# Shaping a minibinder's interface with ErpA

ErpA is a bacterial protein that helps deliver iron-sulfur clusters to the enzymes that need them.

Target sequence: MMAETLTLTESAAKRVAWIAQKQAKPAILRLSVEGGGCSGFQYKFDLAESADGDDSVSETDGVKLVVDPISLDLVSGSVVDFVESLGGAAFKVENPQAAAGCGCGSSFGI

The starting binder was a 70-residue minibinder with three helices: GPPPGLPVREQHAELIRRLEALRKRLPIGSELFATADVYVDYMEEEPDNAEIIPYAEMAIARIEEALANA

In silico complex, binder last:
């Protein structure tokens, strides 16, 4: 396993495949980091039509997770998971580079 | 939401229609999008399970409130 890549869990891959199927799009999840949020950065998810040539690509069960090289500097080593219960569901990013502090889960600081 | 007394499958169909329309207006990474997607999945997999209905109705209300405040 490459230490500088990301991991998409089986749970997250299944959910991405389902969302992509419902939208008639390829099962390719793009994770990017944008400025903003409560701690200075925030995660953004989209479905991508394809990987770009310089993207980091991780694959689980035929589902791709792609990250541009700028975002990769901030999220390398992260695990992208999908958690669900009867009370709600969410994608979660477990980022080893993130500092403690923000409890919202969709943003982080370094 | 659908009137009380409709067959569960008809209530599910109406709730699915509403959730799918509402979630298109939400970011894919948001909790509310994920929750709507999962409830549609539950209702499609268990078309006679009335226990899902109050959770789907609560999700719709949460989404409508979020969109009204945007």
């Amino acid at each position: 396993m490459m230490a500088e890549t990301l991991t998409l869990t089986e749970s997250a891959a299944k959910r991405v495949a389902w969302i992509a199927q419902k939208q008639a799009k390829p099962a390719i999840l793009r994770l990017s980091v944008e400025g903003g949020g409560c701690s200075g950065f925030q995660y953004k998810f989209d479905l991508a039509e394809s990987a770009d040539g310089d993207d980091s690509v991780s694959e689980t069960d035929g589902v791709k997770l792609v990250v541009d090289p700028i975002s990769l500097d901030l999220v390398s080593g992260s695990v992208v998971d999908f958690v669900e219960s009867l009370g709600g569901a969410a994608f979660k990013v477990e980022n080893p580079q993130a500092a403690a502090g923000c409890g919202c889960g969709s943003s982080f600081g370094i | 939401g659908p009137p009380p007394g409709l067959p569960v499958r008809e209530q599910h169909a109406e709730l699915i229609r509403r959730l799918e329309a509402l979630r298109k207006r939400l970011p894919i990474g948001s909790e509310l999008f994920a929750t709507a997607d999962v409830y549609v999945d539950y209702m499609e997999e268990e078309p006679d399970n009335a226990e899902i209905i109050p959770y789907a109705e609560m999700a719709i209300a949460r989404i409508e409130e979020a969109l009204a405040n945007a």

On the target, the site included a helix bearing R15, W18, I19 and K22, strands carrying K44 to L47, F82, E84 and G88 to F91, and a loop containing L86 and G87. The binder met it mainly through helix 2 and the loop just before it.

Each design below was made from the best design so far. Residues belong to the binder unless identified as the target's. All structures and effects on binding were inferred by computation, and none was measured.

## Helix 2 and the neighbouring helix 3

The first design carried D37Q, replacing a helix 2 aspartate that formed a salt bridge with the target's R15. It was predicted to bind more weakly than the starting binder and was set aside. The complex could not be modelled reliably, but a likely cause was the loss of charge: glutamine can form hydrogen bonds with arginine, but no salt bridge.

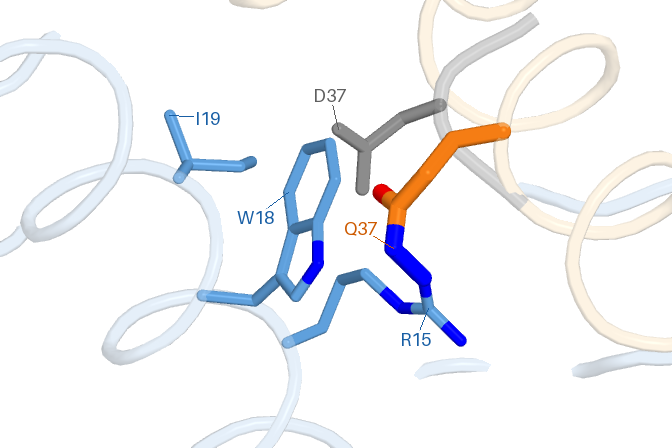
D37Q with target residues R15, W18 and I19, with the old side chain in gray, the new one in orange and the target's residues in blue. These views use one predicted model apiece and draw its polar contacts as dashes; the discussion ignores those that don't recur across predictions.

Y39L changed a helix 2 tyrosine that lay against the target's L86 and hydrogen-bonded to its backbone. The substitution was predicted to improve binding and was carried forward. Leucine gave up the hydrogen bond but still touched target L86, while on helix 3, I52 gained contact with target L86 and Y55 with target G87. The smaller nonpolar side chain may have let the target's loop settle closer to both helices.

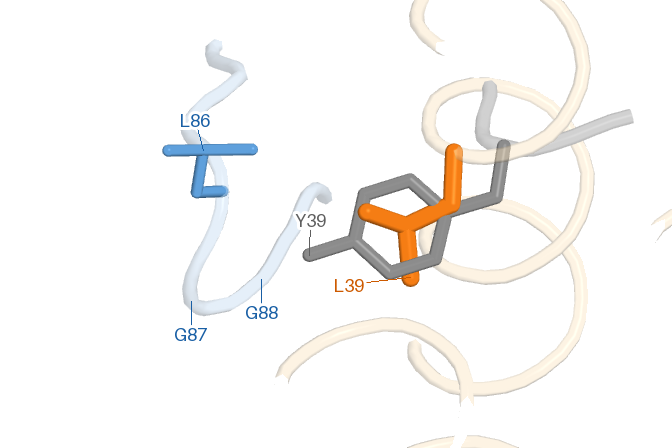
Y39L beside target residues L86, G87 and G88.

One turn along helix 2, Y42K replaced another tyrosine resting on the target's L86. This design was predicted to bind much more weakly than the best design so far, and Y42 stayed. No dependable bound structure emerged. A flexible, charged lysine probably covered the target's leucine less well than a broad aromatic ring.

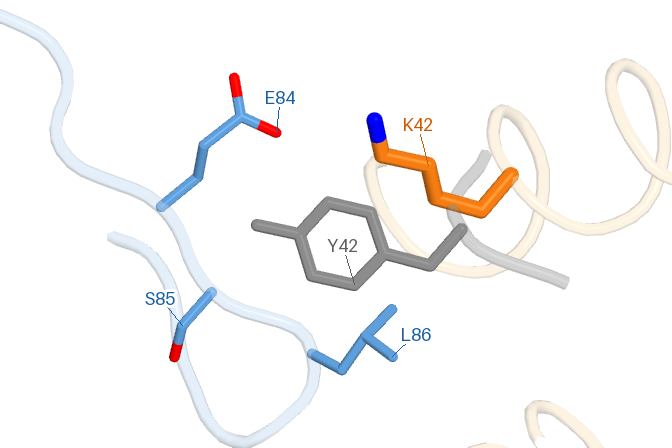
Y42K with target residues E84, S85 and L86.

In helix 3, R62Y exchanged an arginine that only grazed the target's G87. It was predicted to diminish binding sharply and was dropped. The binder's placement became uncertain, and so faint an original contact did not explain so large an effect.

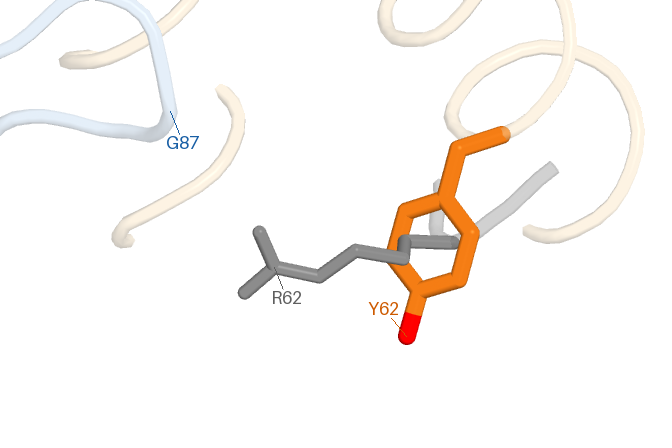
R62Y near target residue G87.

The next design combined V38L, E51R and I52A. In helix 2, V38 sat against the target's F82, E84 and A89; in helix 3, E51 had no lasting contact and I52 touched target L86. Together the substitutions were predicted to impair binding severely, and none was kept. No trustworthy arrangement of the complex was found. Leucine may have crowded the valine's space, or alanine may have uncovered target L86, but the effects could not be separated.

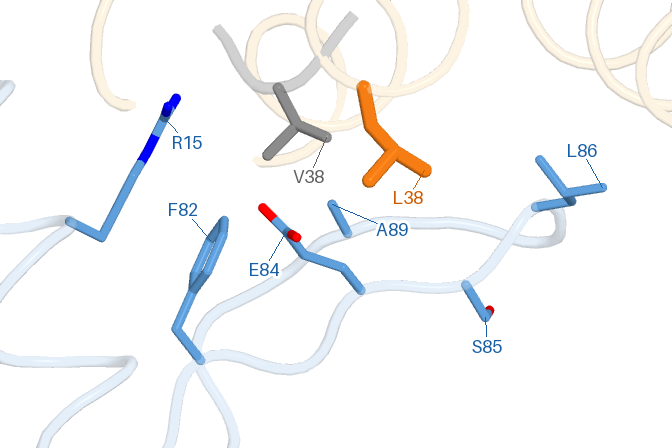
V38L among target residues R15, F82, E84, S85, L86 and A89.

D37H returned to the helix 2 aspartate, which in the best design so far formed salt bridges with the target's R15 and K22 and a hydrogen bond with its W18. The variant was predicted to bind far more weakly, so D37 remained. Its contacts could not be assigned with confidence. Histidine, like glutamine, lacks a negative charge, suggesting that this basic patch favored an acidic partner.

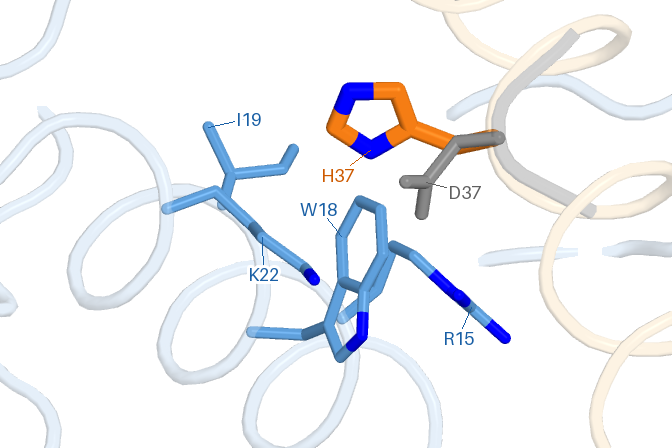
D37H with target residues R15, W18, I19 and K22.

## The binder's loop and the face of helix 2

G29Q added a side chain in the loop before helix 2, where glycine had just brushed the target's F45. It was predicted to impair binding and was not retained. Glutamine did settle against target F45, and E31 gained contact with target A90, but E20 and D37 lost their salt bridges to target K22. Replacing the flexible glycine may have shifted the binder at a cost greater than the local gain.

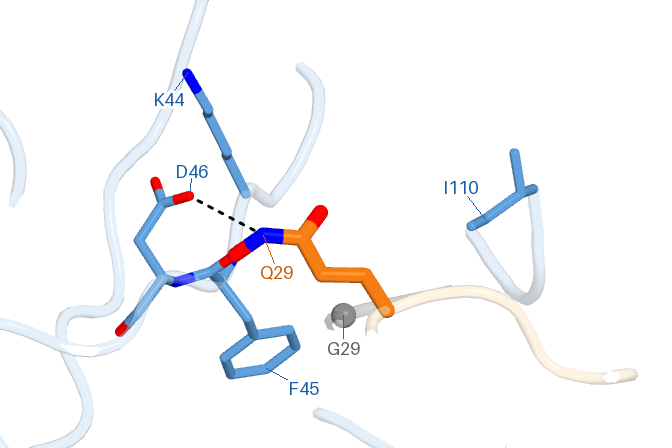
G29Q with target residues K44, F45, D46 and I110.

A34R replaced a small helix 2 residue that nestled against the target's F82 and A89. Arginine was predicted to diminish binding greatly and was discarded. The prediction gave no clear binding mode. A long, charged side chain was probably hard to accommodate on this nonpolar patch, where it would have to shed water with little compensation.

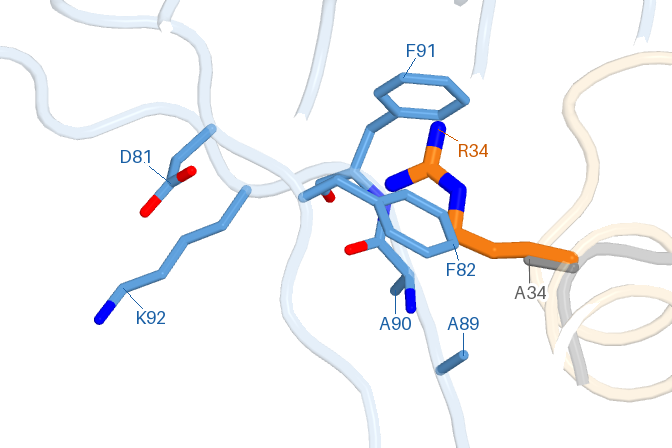
A34R laid onto the earlier design's pose, with target residues including F82, A89, A90 and F91.

A turn further along, V38R altered the valine that touched the target's F82, E84 and A89. This design was predicted to bind much more weakly, leaving V38 in place. It could not be positioned reliably, despite the prospect of pairing arginine with target E84. The space may have suited a compact side chain, which would also fit the earlier design containing V38L.

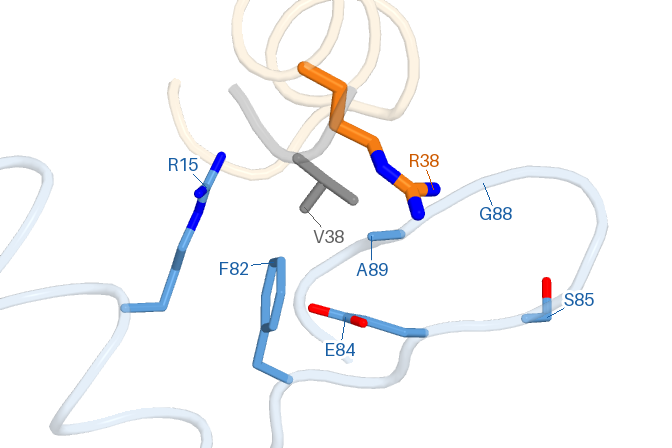
V38R with target residues including R15, F82, E84 and A89.

With L39N, the leucine introduced against the target's L86 became an asparagine. The substitution was predicted to impair binding strongly, and L39 was preserved. The bound geometry was unresolved. Asparagine is close to leucine in size but polar, so leucine's advantage over tyrosine probably depended on being nonpolar as well as smaller.

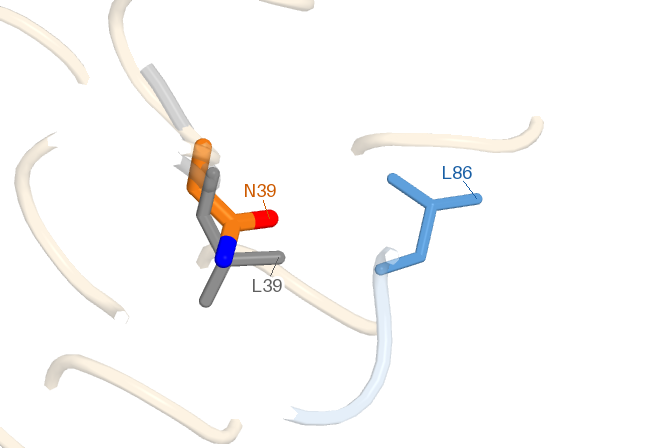
L39N beside target residue L86.

I28S, Y42E and Y55R were introduced together. The loop residue I28 had touched the target's L47, Y42 its L86, and Y55 in helix 3 its L86 and G87. The combination was predicted to diminish binding heavily and was abandoned. No convincing complex was obtained. Each substitution traded a packing surface for a polar or charged group, a plausible cause, although no single one could be blamed.

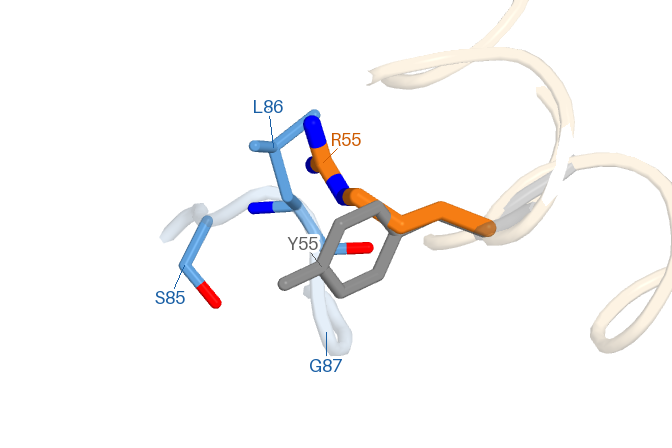
Y55R laid onto the earlier design's pose, with target residues S85, L86 and G87.

A34L revisited the helix 2 alanine facing the target's F82 and A89. It was predicted to boost binding greatly and joined Y39L in the best design so far. Leucine kept the alanine's contacts and also reached target A90 and F91. Elsewhere, D41 gained a hydrogen bond to target W18, while E20 lost its salt bridge to target K22. Alanine had probably left a hydrophobic hollow underfilled, and the contrast with arginine suggested that the added bulk needed to be nonpolar.

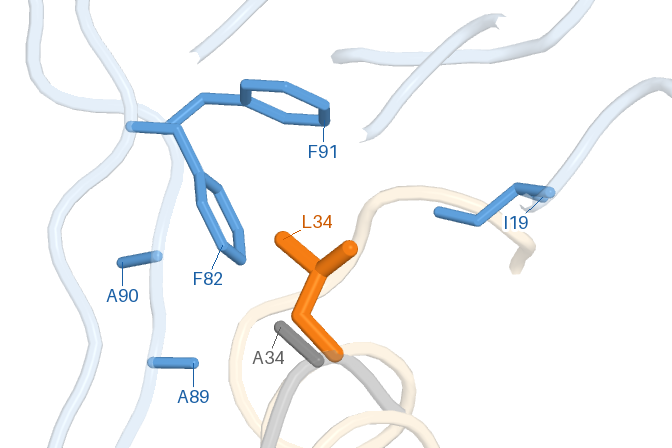
A34L among target residues I19, F82, A89, A90 and F91.

## Helix 3 and the rim of the interface

A50P changed a helix 3 alanine that made no consistent contact with the target. It was predicted to leave binding about the same and was not adopted. Proline also stayed clear of the target. It often disrupts helices, but may have been tolerated here because it lay near the start of one.

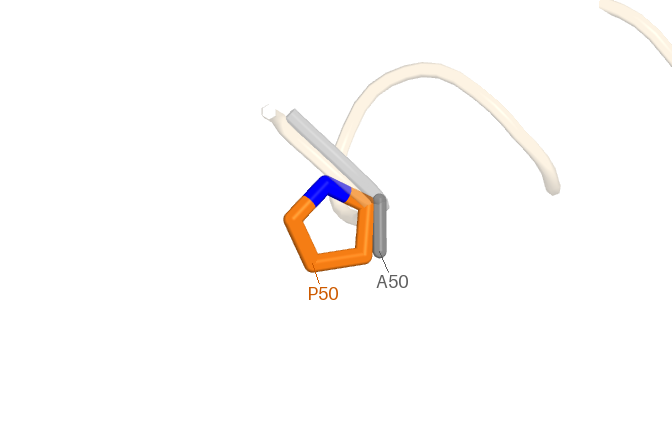
A50P, with no target residue close enough to be drawn.

Another design joined A50P with E57D and E65A, all at helix 3 positions that did not regularly touch the target. Predicted binding was essentially unchanged, and the best design so far stood. The new residues did not engage the target either, which probably explained why shortening one acidic side chain and removing another mattered little.

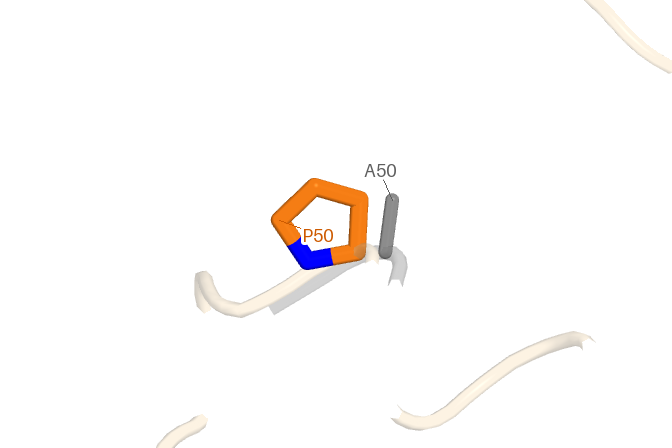
A50P in the combined design, with no target residue near enough to show.

R23F, E31Q and Y42W came next as a set. R23 in helix 1 lay near the similarly charged target K22. In helix 2, E31 skimmed the target's A89 and A90, while Y42 hydrogen-bonded to its E84 and leaned on its L86. The design was predicted to bind far more weakly and was set aside. F23 only lightly met target K22, as Q31 did target G88 and A89. W42 lay against target E84, S85 and L86 without the hydrogen bond. That loss or the larger ring may have contributed, but the other substitutions could not be ruled out.

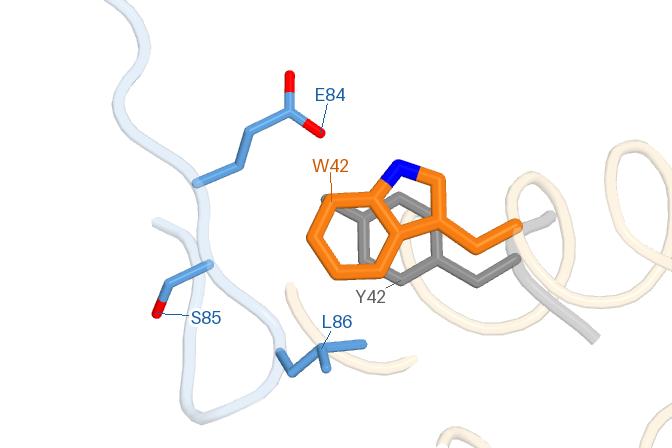
Y42W with target residues E84, S85 and L86.

I60V shortened a helix 3 isoleucine that had no persistent partner on the target. The substitution was predicted to make little difference to binding, and I60 stayed. Valine likewise remained outside the interface, and the binder apparently tolerated this conservative change.

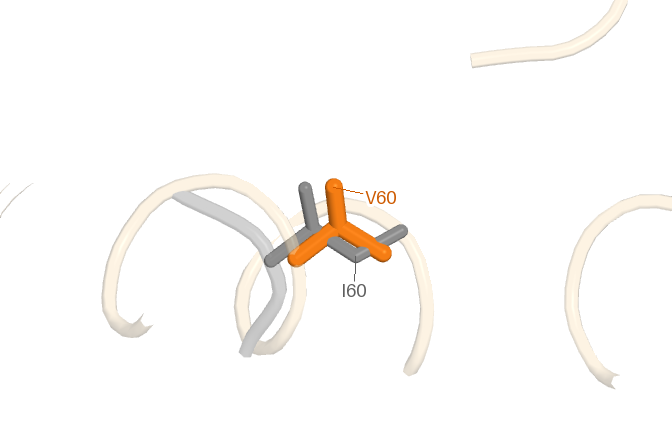
I60V, with no target residue within drawing range.

R23M, P27R and A50P were then combined. R23 in helix 1 sat near the positive charge of target K22, whereas P27 in the loop and A50 in helix 3 had no stable target contacts. This design was predicted to bind more tightly, and all three substitutions were kept. M23 and P50 made no lasting contact. R27 lay along the target's K44 and D46 and hydrogen-bonded to the backbone of its F45, despite sharing a positive charge with that lysine. D37 also gained contact with target I19. Since A50P alone had been neutral, the benefit probably came from the new loop contacts, relief of repulsion at position 23, or both.

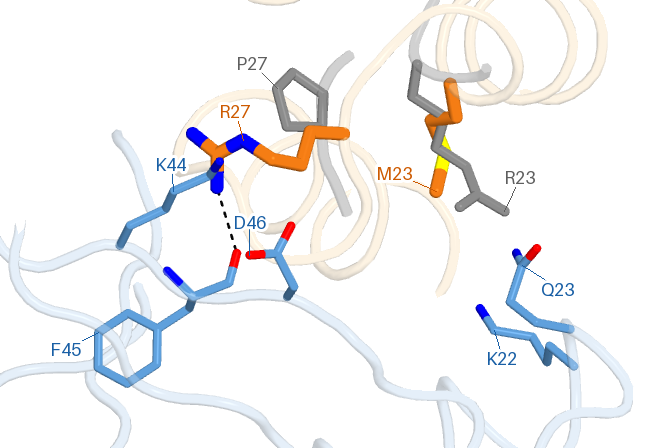
P27R and R23M with target residues K22, Q23, K44, F45 and D46.

## The whole interface

The best design overall carried R23M, P27R, A34L, Y39L and A50P. It was predicted to bind far more tightly than the starting binder, and its interface was modelled with confidence.

Final sequence: GPPPGLPVREQHAELIRRLEALMKRLRIGSELFLTADVLVDYMEEEPDNPEIIPYAEMAIARIEEALANA

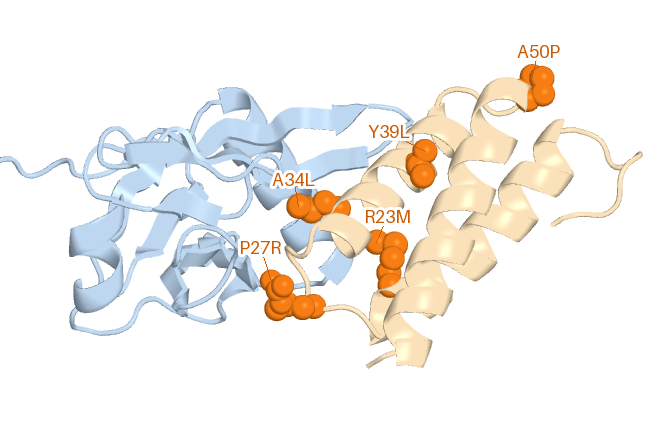
The final complex, with the target in pale blue, the binder in pale orange and the side chains that differ from the start as orange spheres.

The predictions favored an interface carried by helix 2, with a closely fitted nonpolar centre: leucine at 34 against the target's F82 and A89 to F91, and a compact valine at 38 beside it. Around target L86, they favored leucine at 39 and tyrosine at 42, accompanied by I52 and Y55. Facing the target's R15, W18 and K22, they preferred an acidic residue at 37, with D41 sharing that patch. At the rim, they favored glycine at 29 and, as tested together, arginine at 27 with an uncharged methionine at 23.

The predictions argued against neutralizing position 37, putting long, positively charged side chains at 34, 38 or 42, or placing a small polar residue at 39. They also disfavored glutamine at 29 and tyrosine at 62, so a light contact did not mean a position was free to change. The substitutions tried at 50, 57, 60 and 65, away from the target, did little on their own for predicted binding.